# Designing a nanobody against a bacterial nucleotidyl transferase domain

A tryptophan on a loop is the landmark of this site on a bacterial polymerase nucleotidyl transferase domain-containing protein. Hydrophobic helix residues lie near it, and a cluster of acidic side chains lies further along the surface.

Target sequence: MAVKTLHTKDEILKLLEENREQIKEFGVSKLGLFGSYAKNEQTEESDMDFLVLFDEGQKNYDNLFHTAEYLESLFGCEVDVLTDKSISSWLKPYIDEHIVYVEFND

Starting nanobody: QVQLQESGGGLVQAGGSLRLSCAASGTSLSIHIVGWYRQAPGKERELVAGILSRSTTVYADSVKSRFTISRDNAKNTVYLQMNSLKPEDTAVYYCAAYAIGPDYDEYWGQGTQVTVSS

Backbone model:
């Protein structure tokens, strides 16, 4: 995709919900949007930041990579994905301040 | 084996500046969450600044606008530029790195002392 789209927080959450079936195919149980996009402070240079939680047994490199690749395609911008184990208890309060979750449990 | 080495600490007068460095060996910091933490005597360790992704940084309110975290991937080093230092910034400063992926690992440096005199 050659076009960079500067999504708002609400547009991102809506697109995640509309595409939940594909996201679930990677074993994803929940996505948390954080960073500049969660604060509506994003610029054209901003990466879109997600915290990814997987169903039991689904956290592996393939699923992590394909989730990031899919989200980059969906939003047309660079996406960084982190796992819950990547975030120490010291960092979590600062991420939690503005993070917004979309859960894919049915 | 992974090692983190902090440097750049020392004694400085209030209002002064220091630049801390955290150099890594045995891994690439470009694929890590990297944070600077500090611990003053009798206090709990607290986050100072972090690089959470390629474009996302966070800062403790007490250091916002005075400190800047940055990363130089070519040197495999993360920096903390500390300006307008205050005596309350006196602490041991630690660098920590957290690998991203299913094989999560957490690494800490040994710390570097920063002392700000009035």
């Amino acid at each position: 995709m050659a076009v960079k789209t500067l999504h708002t927080k609400d547009e991102i959450l809506k697109l995640l919900e509309e595409n939940r079936e594909q996201i679930k195919e990677f074993g994803v149980s929940k996505l948390g949007l954080f960073g500049s996009y969660a604060k509506n402070e994003q610029t054209e240079e901003s990466d879109m930041d997600f915290l990814v939680l997987f169903d039991e047994g689904q956290k592996n490199y393939d699923n992590l990579f394909h989730t990031a690749e899919y989200l980059e395609s969906l939003f047309g911008c660079e996406v960084d994905v982190l796992t819950d184990k990547s975030i120490s208890s010291w960092l979590k309060p600062y991420i939690d301040e503005h993070i917004v979750y979309v859960e894919f449990n049915d | 084996q992974v090692q983190l080495q902090e440097s750049g600490g020392g004694l400085v007068q209030a209002g002064g500046s220091l630049r801390l460095s955290c150099a890594a060996s045995g891994t690439s910091l470009s694929i890590h969450i990297v944070g600077w933490y500090r611990q003053a005597p009798g206090k709990e360790r607290e986050l100072v600044a972090g690089i959470l992704s390629r474009s996302t940084t966070v800062y403790a309110d007490s250091v916002k606008s005075r400190f800047t975290i940055s990363r130089d991937n070519a040197k495999n080093t993360v920096y903390l530029q500390m300006n307008s230092l205050k005596p309350e910034d006196t602490a041991v400063y630690y660098c920590a790195a957290y690998a991203i992926g299913p094989d999560y690992d957490e690494y800490w440096g040994q710390g570097t002392q920063v002392t700000v005199s009035s």

Every structure and binding verdict here comes from computation, not experiment. Numbering runs sequentially along each chain, without an antibody scheme. Each candidate mutates the current lead, the best nanobody so far, and is compared with it.

## 1. R54V

What does valine do in place of this CDR2 arginine?

Prediction: The modelled interface deteriorates. Arg54 forms salt bridges with target Asp47, Glu72, Glu78 and Asp80, and hydrogen-bonds to the Val79 backbone. With valine, no reliable pose emerges, probably because a short hydrocarbon leaves these acids without a partner.

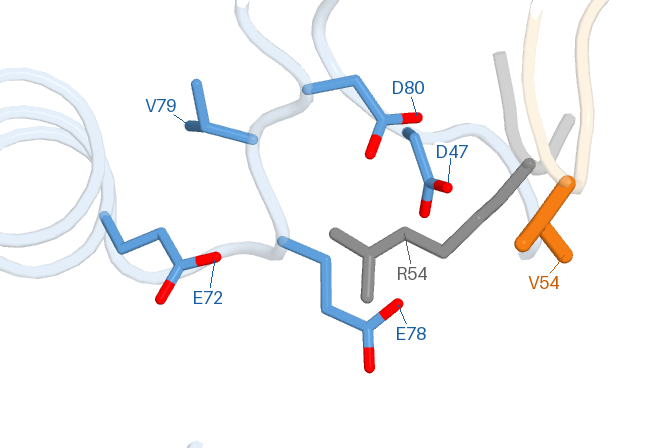
R54V near target Asp47, Glu72, Glu78 and Asp80, with the old side chain gray, the new one orange and target residues blue. Here and below, any dashes link polar atoms that lie close in one sampled model; a bond that most other predictions lack is treated as absent in the text.

## 2. I33V, V58L, P102K

How does one mutation in each CDR fare?

Prediction: The candidate comes out behind, with no dependable placement. In the lead, Ile33 rests against target Leu82 and Ser86, Val58 against Tyr94, and Pro102 against Lys59, Asn60 and Tyr61. A new lysine might repel target Lys59, but the three effects cannot be separated.

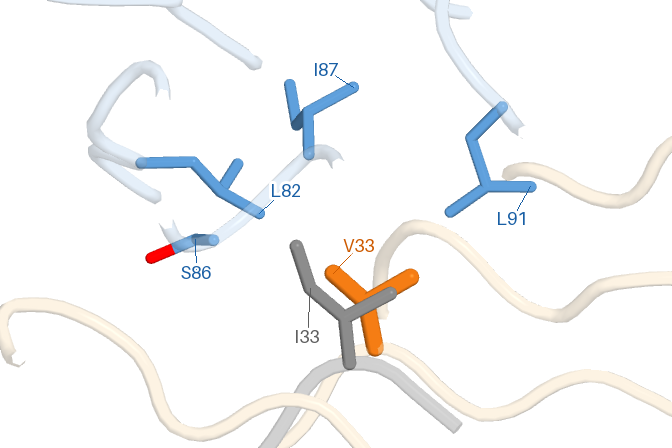
I33V beside target Leu82 and Ser86.

## 3. Y104L

What follows from exchanging a CDR3 tyrosine for leucine?

Prediction: Predicted affinity is lower. Tyr104 lies against target Lys85 and Ser86, whereas the leucine variant has no clear binding arrangement. A branched, wholly nonpolar side chain may suit this polar edge poorly.

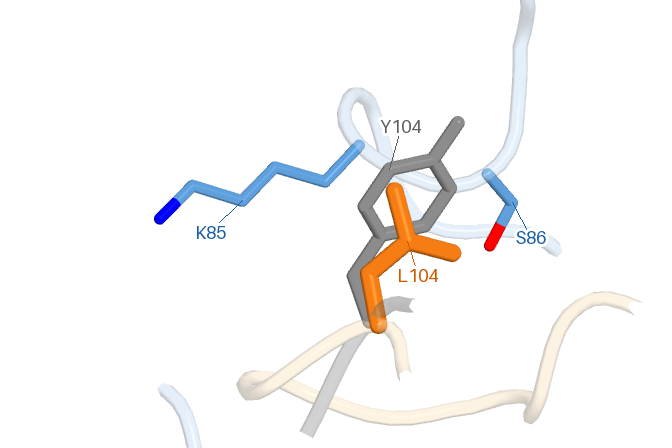
Y104L beside target Lys85 and Ser86.

## 4. I33V

What does this CDR1 mutation do alone?

Prediction: Predicted affinity is essentially unchanged. Val33 keeps target Leu82 but loses Ser86, and binder Tyr98 leaves target Leu91. This tolerance suggests that candidate 2 suffered from its other mutations or their combination.

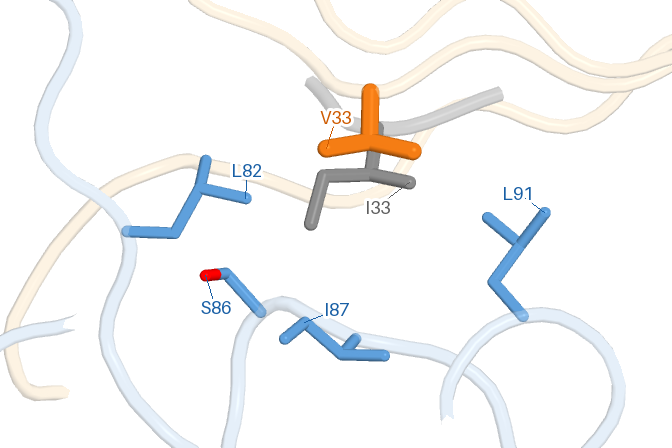
I33V with target Leu82, Ser86 and Leu91.

## 5. L52I, D103M

How do isoleucine in CDR2 and methionine in CDR3 fare together?

Prediction: The pair is predicted to impair binding. Leu52 nestles against target Leu91 and Ile95, while Asp103 only grazes Tyr61. The candidate's pose is too uncertain to reveal which mutation matters.

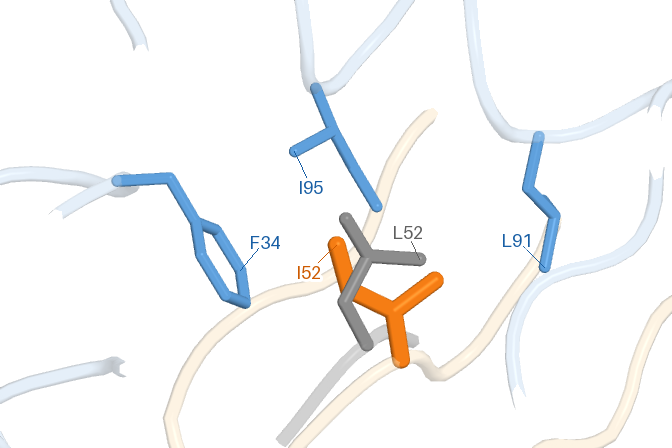
L52I near target Phe34, Leu91 and Ile95.

## 6. G101D

What happens when a CDR3 glycine becomes aspartate?

Prediction: The modelled interface deteriorates, and no convincing pose remains. Gly101 skims target Tyr61, Leu64, Thr83 and Ser86. Aspartate plausibly adds unwelcome bulk and charge beside a partly hydrophobic surface.

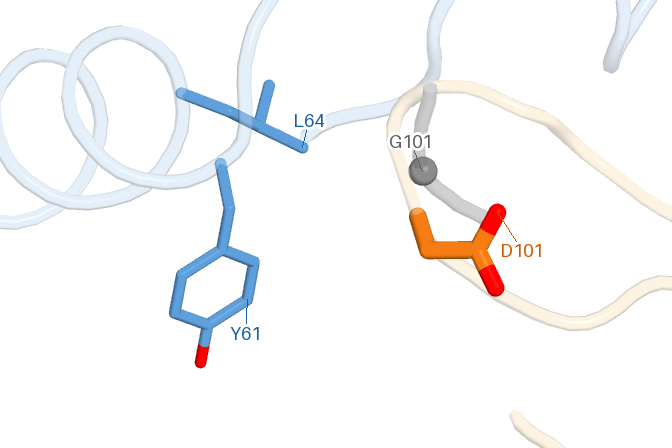
G101D beside target Tyr61 and Leu64.

## 7. S53K

What is the effect of lysine at this CDR2 position?

Prediction: This candidate falls behind in the prediction. Ser53 hydrogen-bonds to target Asp49 and touches Asp80. Despite its complementary charge, lysine yields no trustworthy pose, so it may simply be too long.

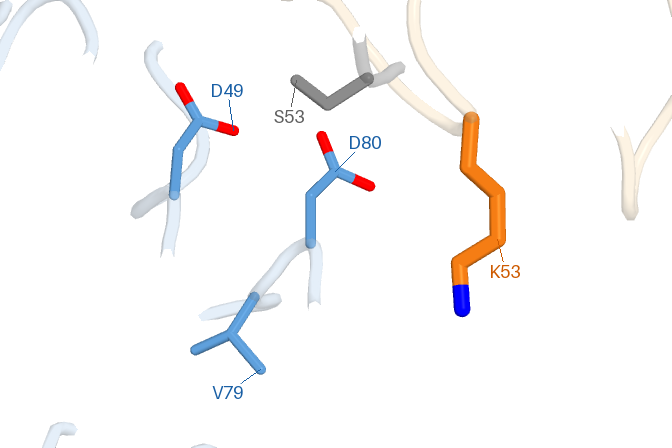
S53K near target Asp49 and Asp80.

## 8. L52V

How does shortening the CDR2 leucine affect the complex?

Prediction: The two designs come out level. Val52 retains target Leu91 and Ile95 and adds Phe34, while binder Tyr98 loses target Leu91. A smaller hydrophobic residue apparently serves this greasy patch too.

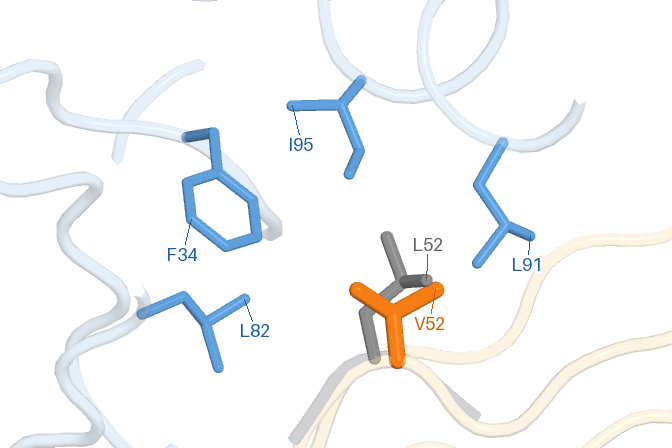
L52V among target Phe34, Leu91 and Ile95.

## 9. R54H, S55R

What if the CDR2 arginine moves along by one, with histidine taking its place?

Prediction: The modelled interface holds about steady. His54 gives up the arginine's salt bridges but hydrogen-bonds to target Asp80. Where Ser55 bonded to the target Asp47 backbone, Arg55 forms salt bridges with Asp47 and Glu78 and bonds to the Glu45 backbone. The relocated charge probably compensates.

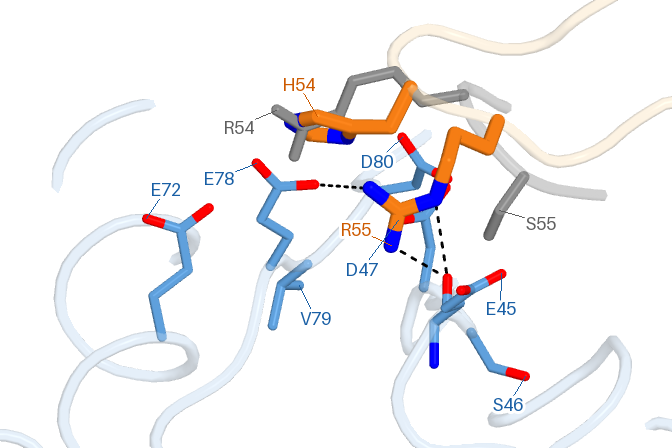
R54H and S55R facing target Glu45, Asp47, Glu78 and Asp80.

## 10. S53N, R54Y, Y104W

How do an amide and two aromatic replacements fare?

Prediction: Predicted affinity drops. The candidate cannot be placed reliably, leaving no visible substitute for Ser53's bond to target Asp49, Arg54's salt bridges or Tyr104's contact with target Lys85 and Ser86. The lost positive charge is a plausible cause, though not an isolated one.

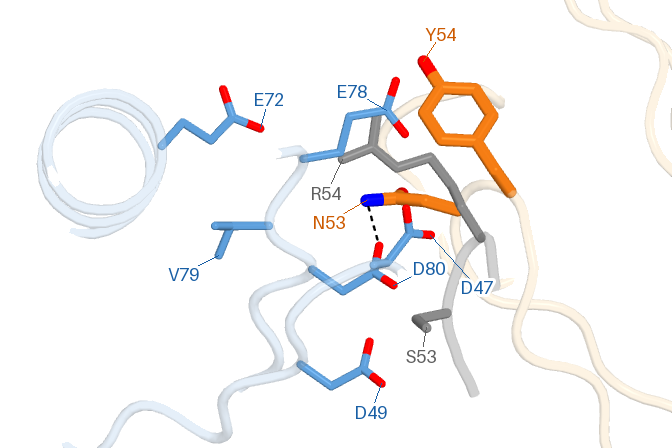
S53N and R54Y near target Asp47, Asp49, Glu78 and Asp80.

## 11. S53T

What does one extra methyl group do here?

Prediction: The modelled interface improves, and this becomes the current lead. Thr53 hydrogen-bonds to target Asp80 instead of Asp49, and the pose shifts. Binder Ile33, Tyr37 and Leu47 gain contacts with target Trp90, while some with Leu91, Tyr94 and Ile95 disappear. Threonine may fit well by keeping a short hydroxyl arm while filling slightly more space.

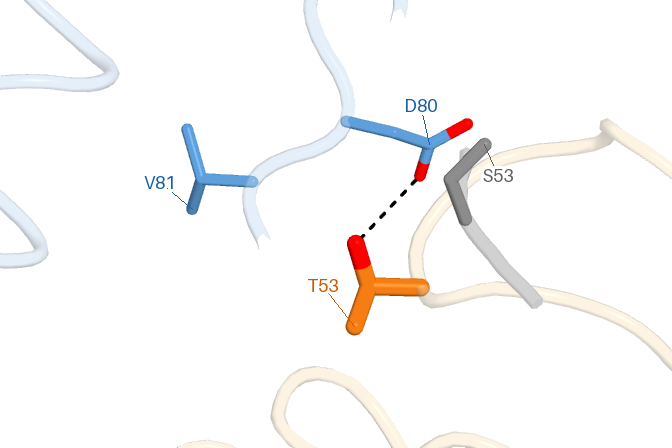
S53T near target Asp80 and Val81, with the old binder laid onto the new pose.

## 12. Y98N

What comes of trading this CDR3 ring for a small amide?

Prediction: The mutation is predicted to improve binding and is carried forward. In the shifted pose, Tyr98 merely brushes target Ser88. Asn98 hydrogen-bonds to Ser88 and the Ser86 backbone, which likely outweighs binder Ile100's lost contact with target Leu64.

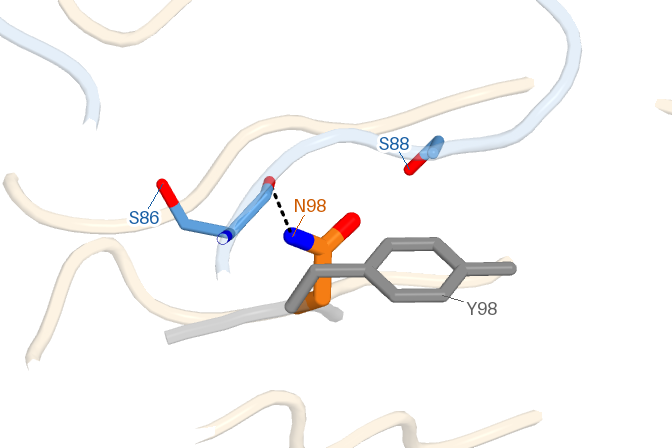
Y98N beside target Ser86 and Ser88.

## 13. Y104Q

How does glutamine compare with tyrosine here?

Prediction: Predicted affinity hardly moves, so the lead stays. Gln104 keeps target Lys85 but loses Ser86, as does binder Asn98, while binder Ile33 and Ile100 gain hydrophobic contacts. Glutamine's polarity may explain why it is tolerated when leucine was not, although the lead has since changed.

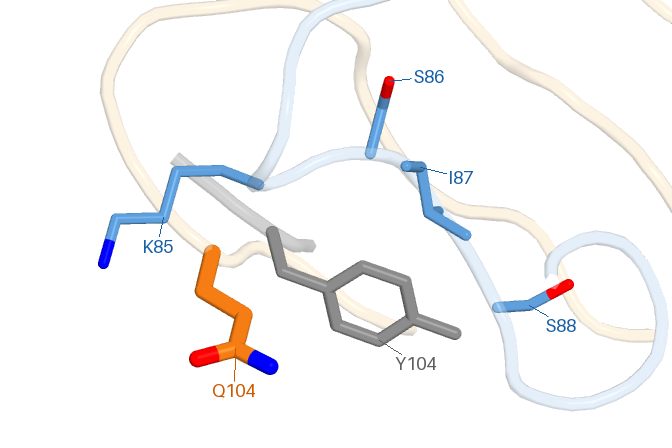
Y104Q beside target Lys85 and Ser86.

## 14. H32Y, G50S

What do tyrosine in CDR1 and serine in CDR2 do together?

Prediction: The candidate comes out ahead and becomes the current lead. Position 32 has no consistent target contact before or after, and position 50 exchanges a faint touch on target Trp90 for one on Leu91. Binder Tyr37 switches its hydrogen bond from target Trp90 to Ser88, and binder Arg45 gains a backbone bond with Trp90. The benefit seems indirect and cannot be assigned to either mutation.

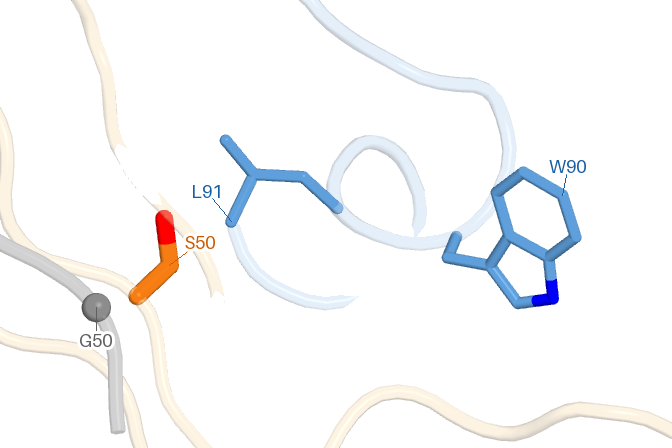
G50S near target Trp90 and Leu91.

## 15. I33F

What happens with an aromatic ring at this CDR1 position?

Prediction: The modelled interface deteriorates sharply. Phe33 keeps isoleucine's contacts with target Leu82 and Ser86 and adds Ile87, while binder Tyr37 and Thr53 lose bonds to target Ser88 and Asp80. Since valine was tolerated, crowding is plausible, but the contacts alone do not explain so large a loss.

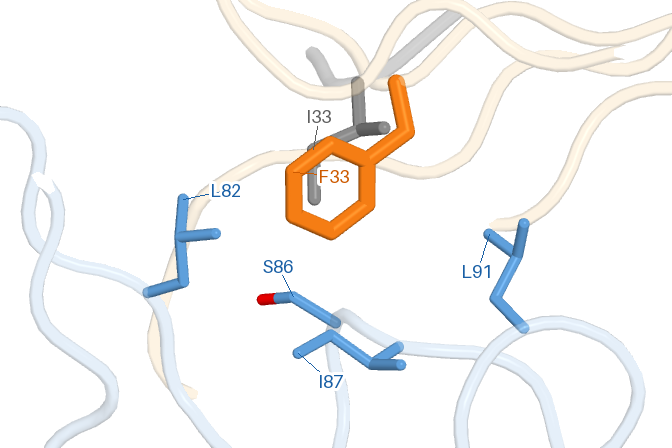
I33F among target Leu82, Ser86 and Ile87.

## 16. S55T

What does threonine do in place of this CDR2 serine?

Prediction: It comes out about even and is not adopted. Both residues hydrogen-bond to target Asp47, and Thr55 also leans on Ser46. Binder Leu52 regains target Leu91 and Ile95, but Arg54 loses its salt bridge to target Glu72 and hydrogen bonds elsewhere lapse, so the changes may cancel.

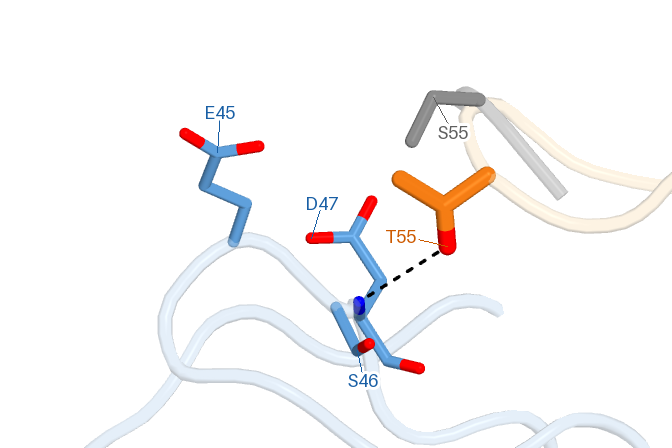
S55T beside target Ser46 and Asp47.

## 17. T53S, A99S, G101H

How does restoring Ser53 fare alongside two CDR3 mutations?

Prediction: The set is predicted to impair binding. Ser53 keeps a bond to target Asp80 and adds Asp49. However, the backbone bonds from Ala99 to target Ser86 and Gly101 to target Thr83 vanish, and His101 lies against target Tyr61 instead. CDR3 may be pushed away, though undoing S53T could also contribute.

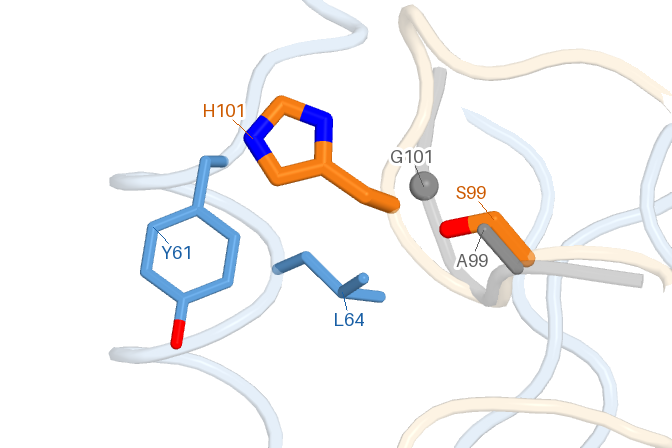
G101H and A99S, shown with target Tyr61 and Leu64.

## 18. T56Y, P102V, D103I

What follows from tyrosine in CDR2 and two aliphatic residues in CDR3?

Prediction: Predicted affinity is higher, making this the current lead. Tyr56 trades threonine's hydrogen bonds to target Asp47 and Asp49 for contact with Phe34 and Gly35. Val102 keeps proline's partners and adds target Leu64, while position 103 still only grazes target Lys85. Broader hydrophobic burial probably helps, but no single mutation can take the credit.

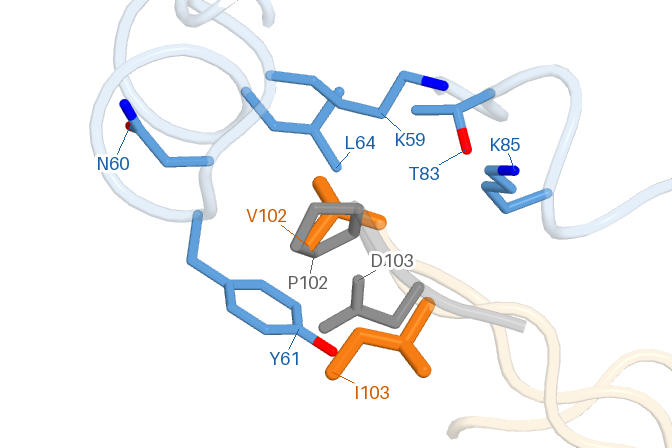
P102V and D103I near target Lys59, Tyr61, Leu64 and Lys85.

## 19. S55T

How does this mutation fare with Tyr56 now beside it?

Prediction: This time the modelled interface improves, and the mutation is kept. Serine and threonine both touch target Ser46 and Asp47 and bond to the Asp47 backbone, while binder Arg54 loses contact with target Glu78. The contacts do not explain the gain, but the contrast with candidate 16 suggests that the surrounding sequence matters.

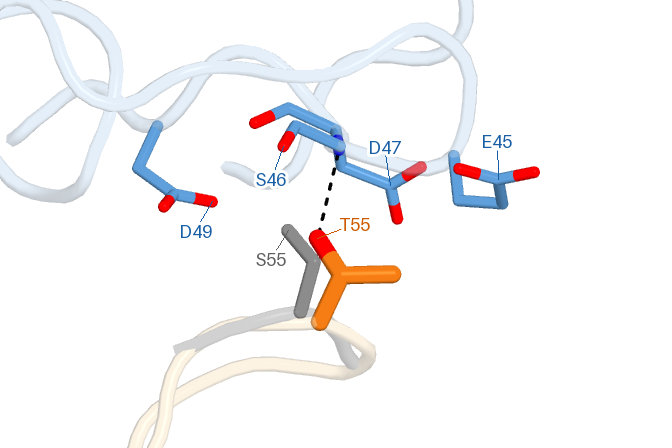
S55T with target Ser46, Asp47 and Asp49.

## The resulting design

Candidate 19 is the best overall, combining H32Y, G50S, S53T, S55T, T56Y, Y98N, P102V and D103I. It comes out far ahead of the start in the prediction, with a confidently modelled interface.

Final nanobody: QVQLQESGGGLVQAGGSLRLSCAASGTSLSIYIVGWYRQAPGKERELVASILTRTYTVYADSVKSRFTISRDNAKNTVYLQMNSLKPEDTAVYYCAANAIGVIYDEYWGQGTQVTVSS

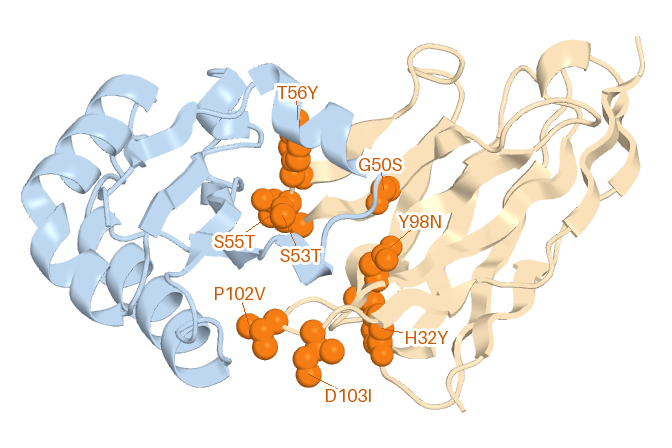
The final complex, with the target pale blue, the binder pale orange and side chains that differ from the start as orange spheres.

## What this target wants

At the target's acidic cluster, the predictions favor a CDR2 arginine, here Arg54 pairing with target Asp47 and Asp80, flanked by small hydroxyl residues, Thr53 and Thr55.

On the hydrophobic side, the favored design sets Leu52 and Tyr56 against target Phe34, Leu52 also against Leu91 and Ile95, and Leu47 and Val58 against Tyr94. Framework Tyr37, Arg45 and Trp108 meet target Trp90. Position 33 suits a modest aliphatic residue against target Leu82.

In CDR3, the predictions favor small residues at 99 and 101, whose backbones bond to target Ser86 and Thr83, and accommodate valine at 102 against target Tyr61 and Leu64. Asparagine is preferred to tyrosine at 98, although its hydrogen bonds are not evident in the final model.

They disfavor removing the CDR2 positive charge without replacement, lysine at 53, aspartate at 101, leucine at 104 and, most strongly, phenylalanine at 33.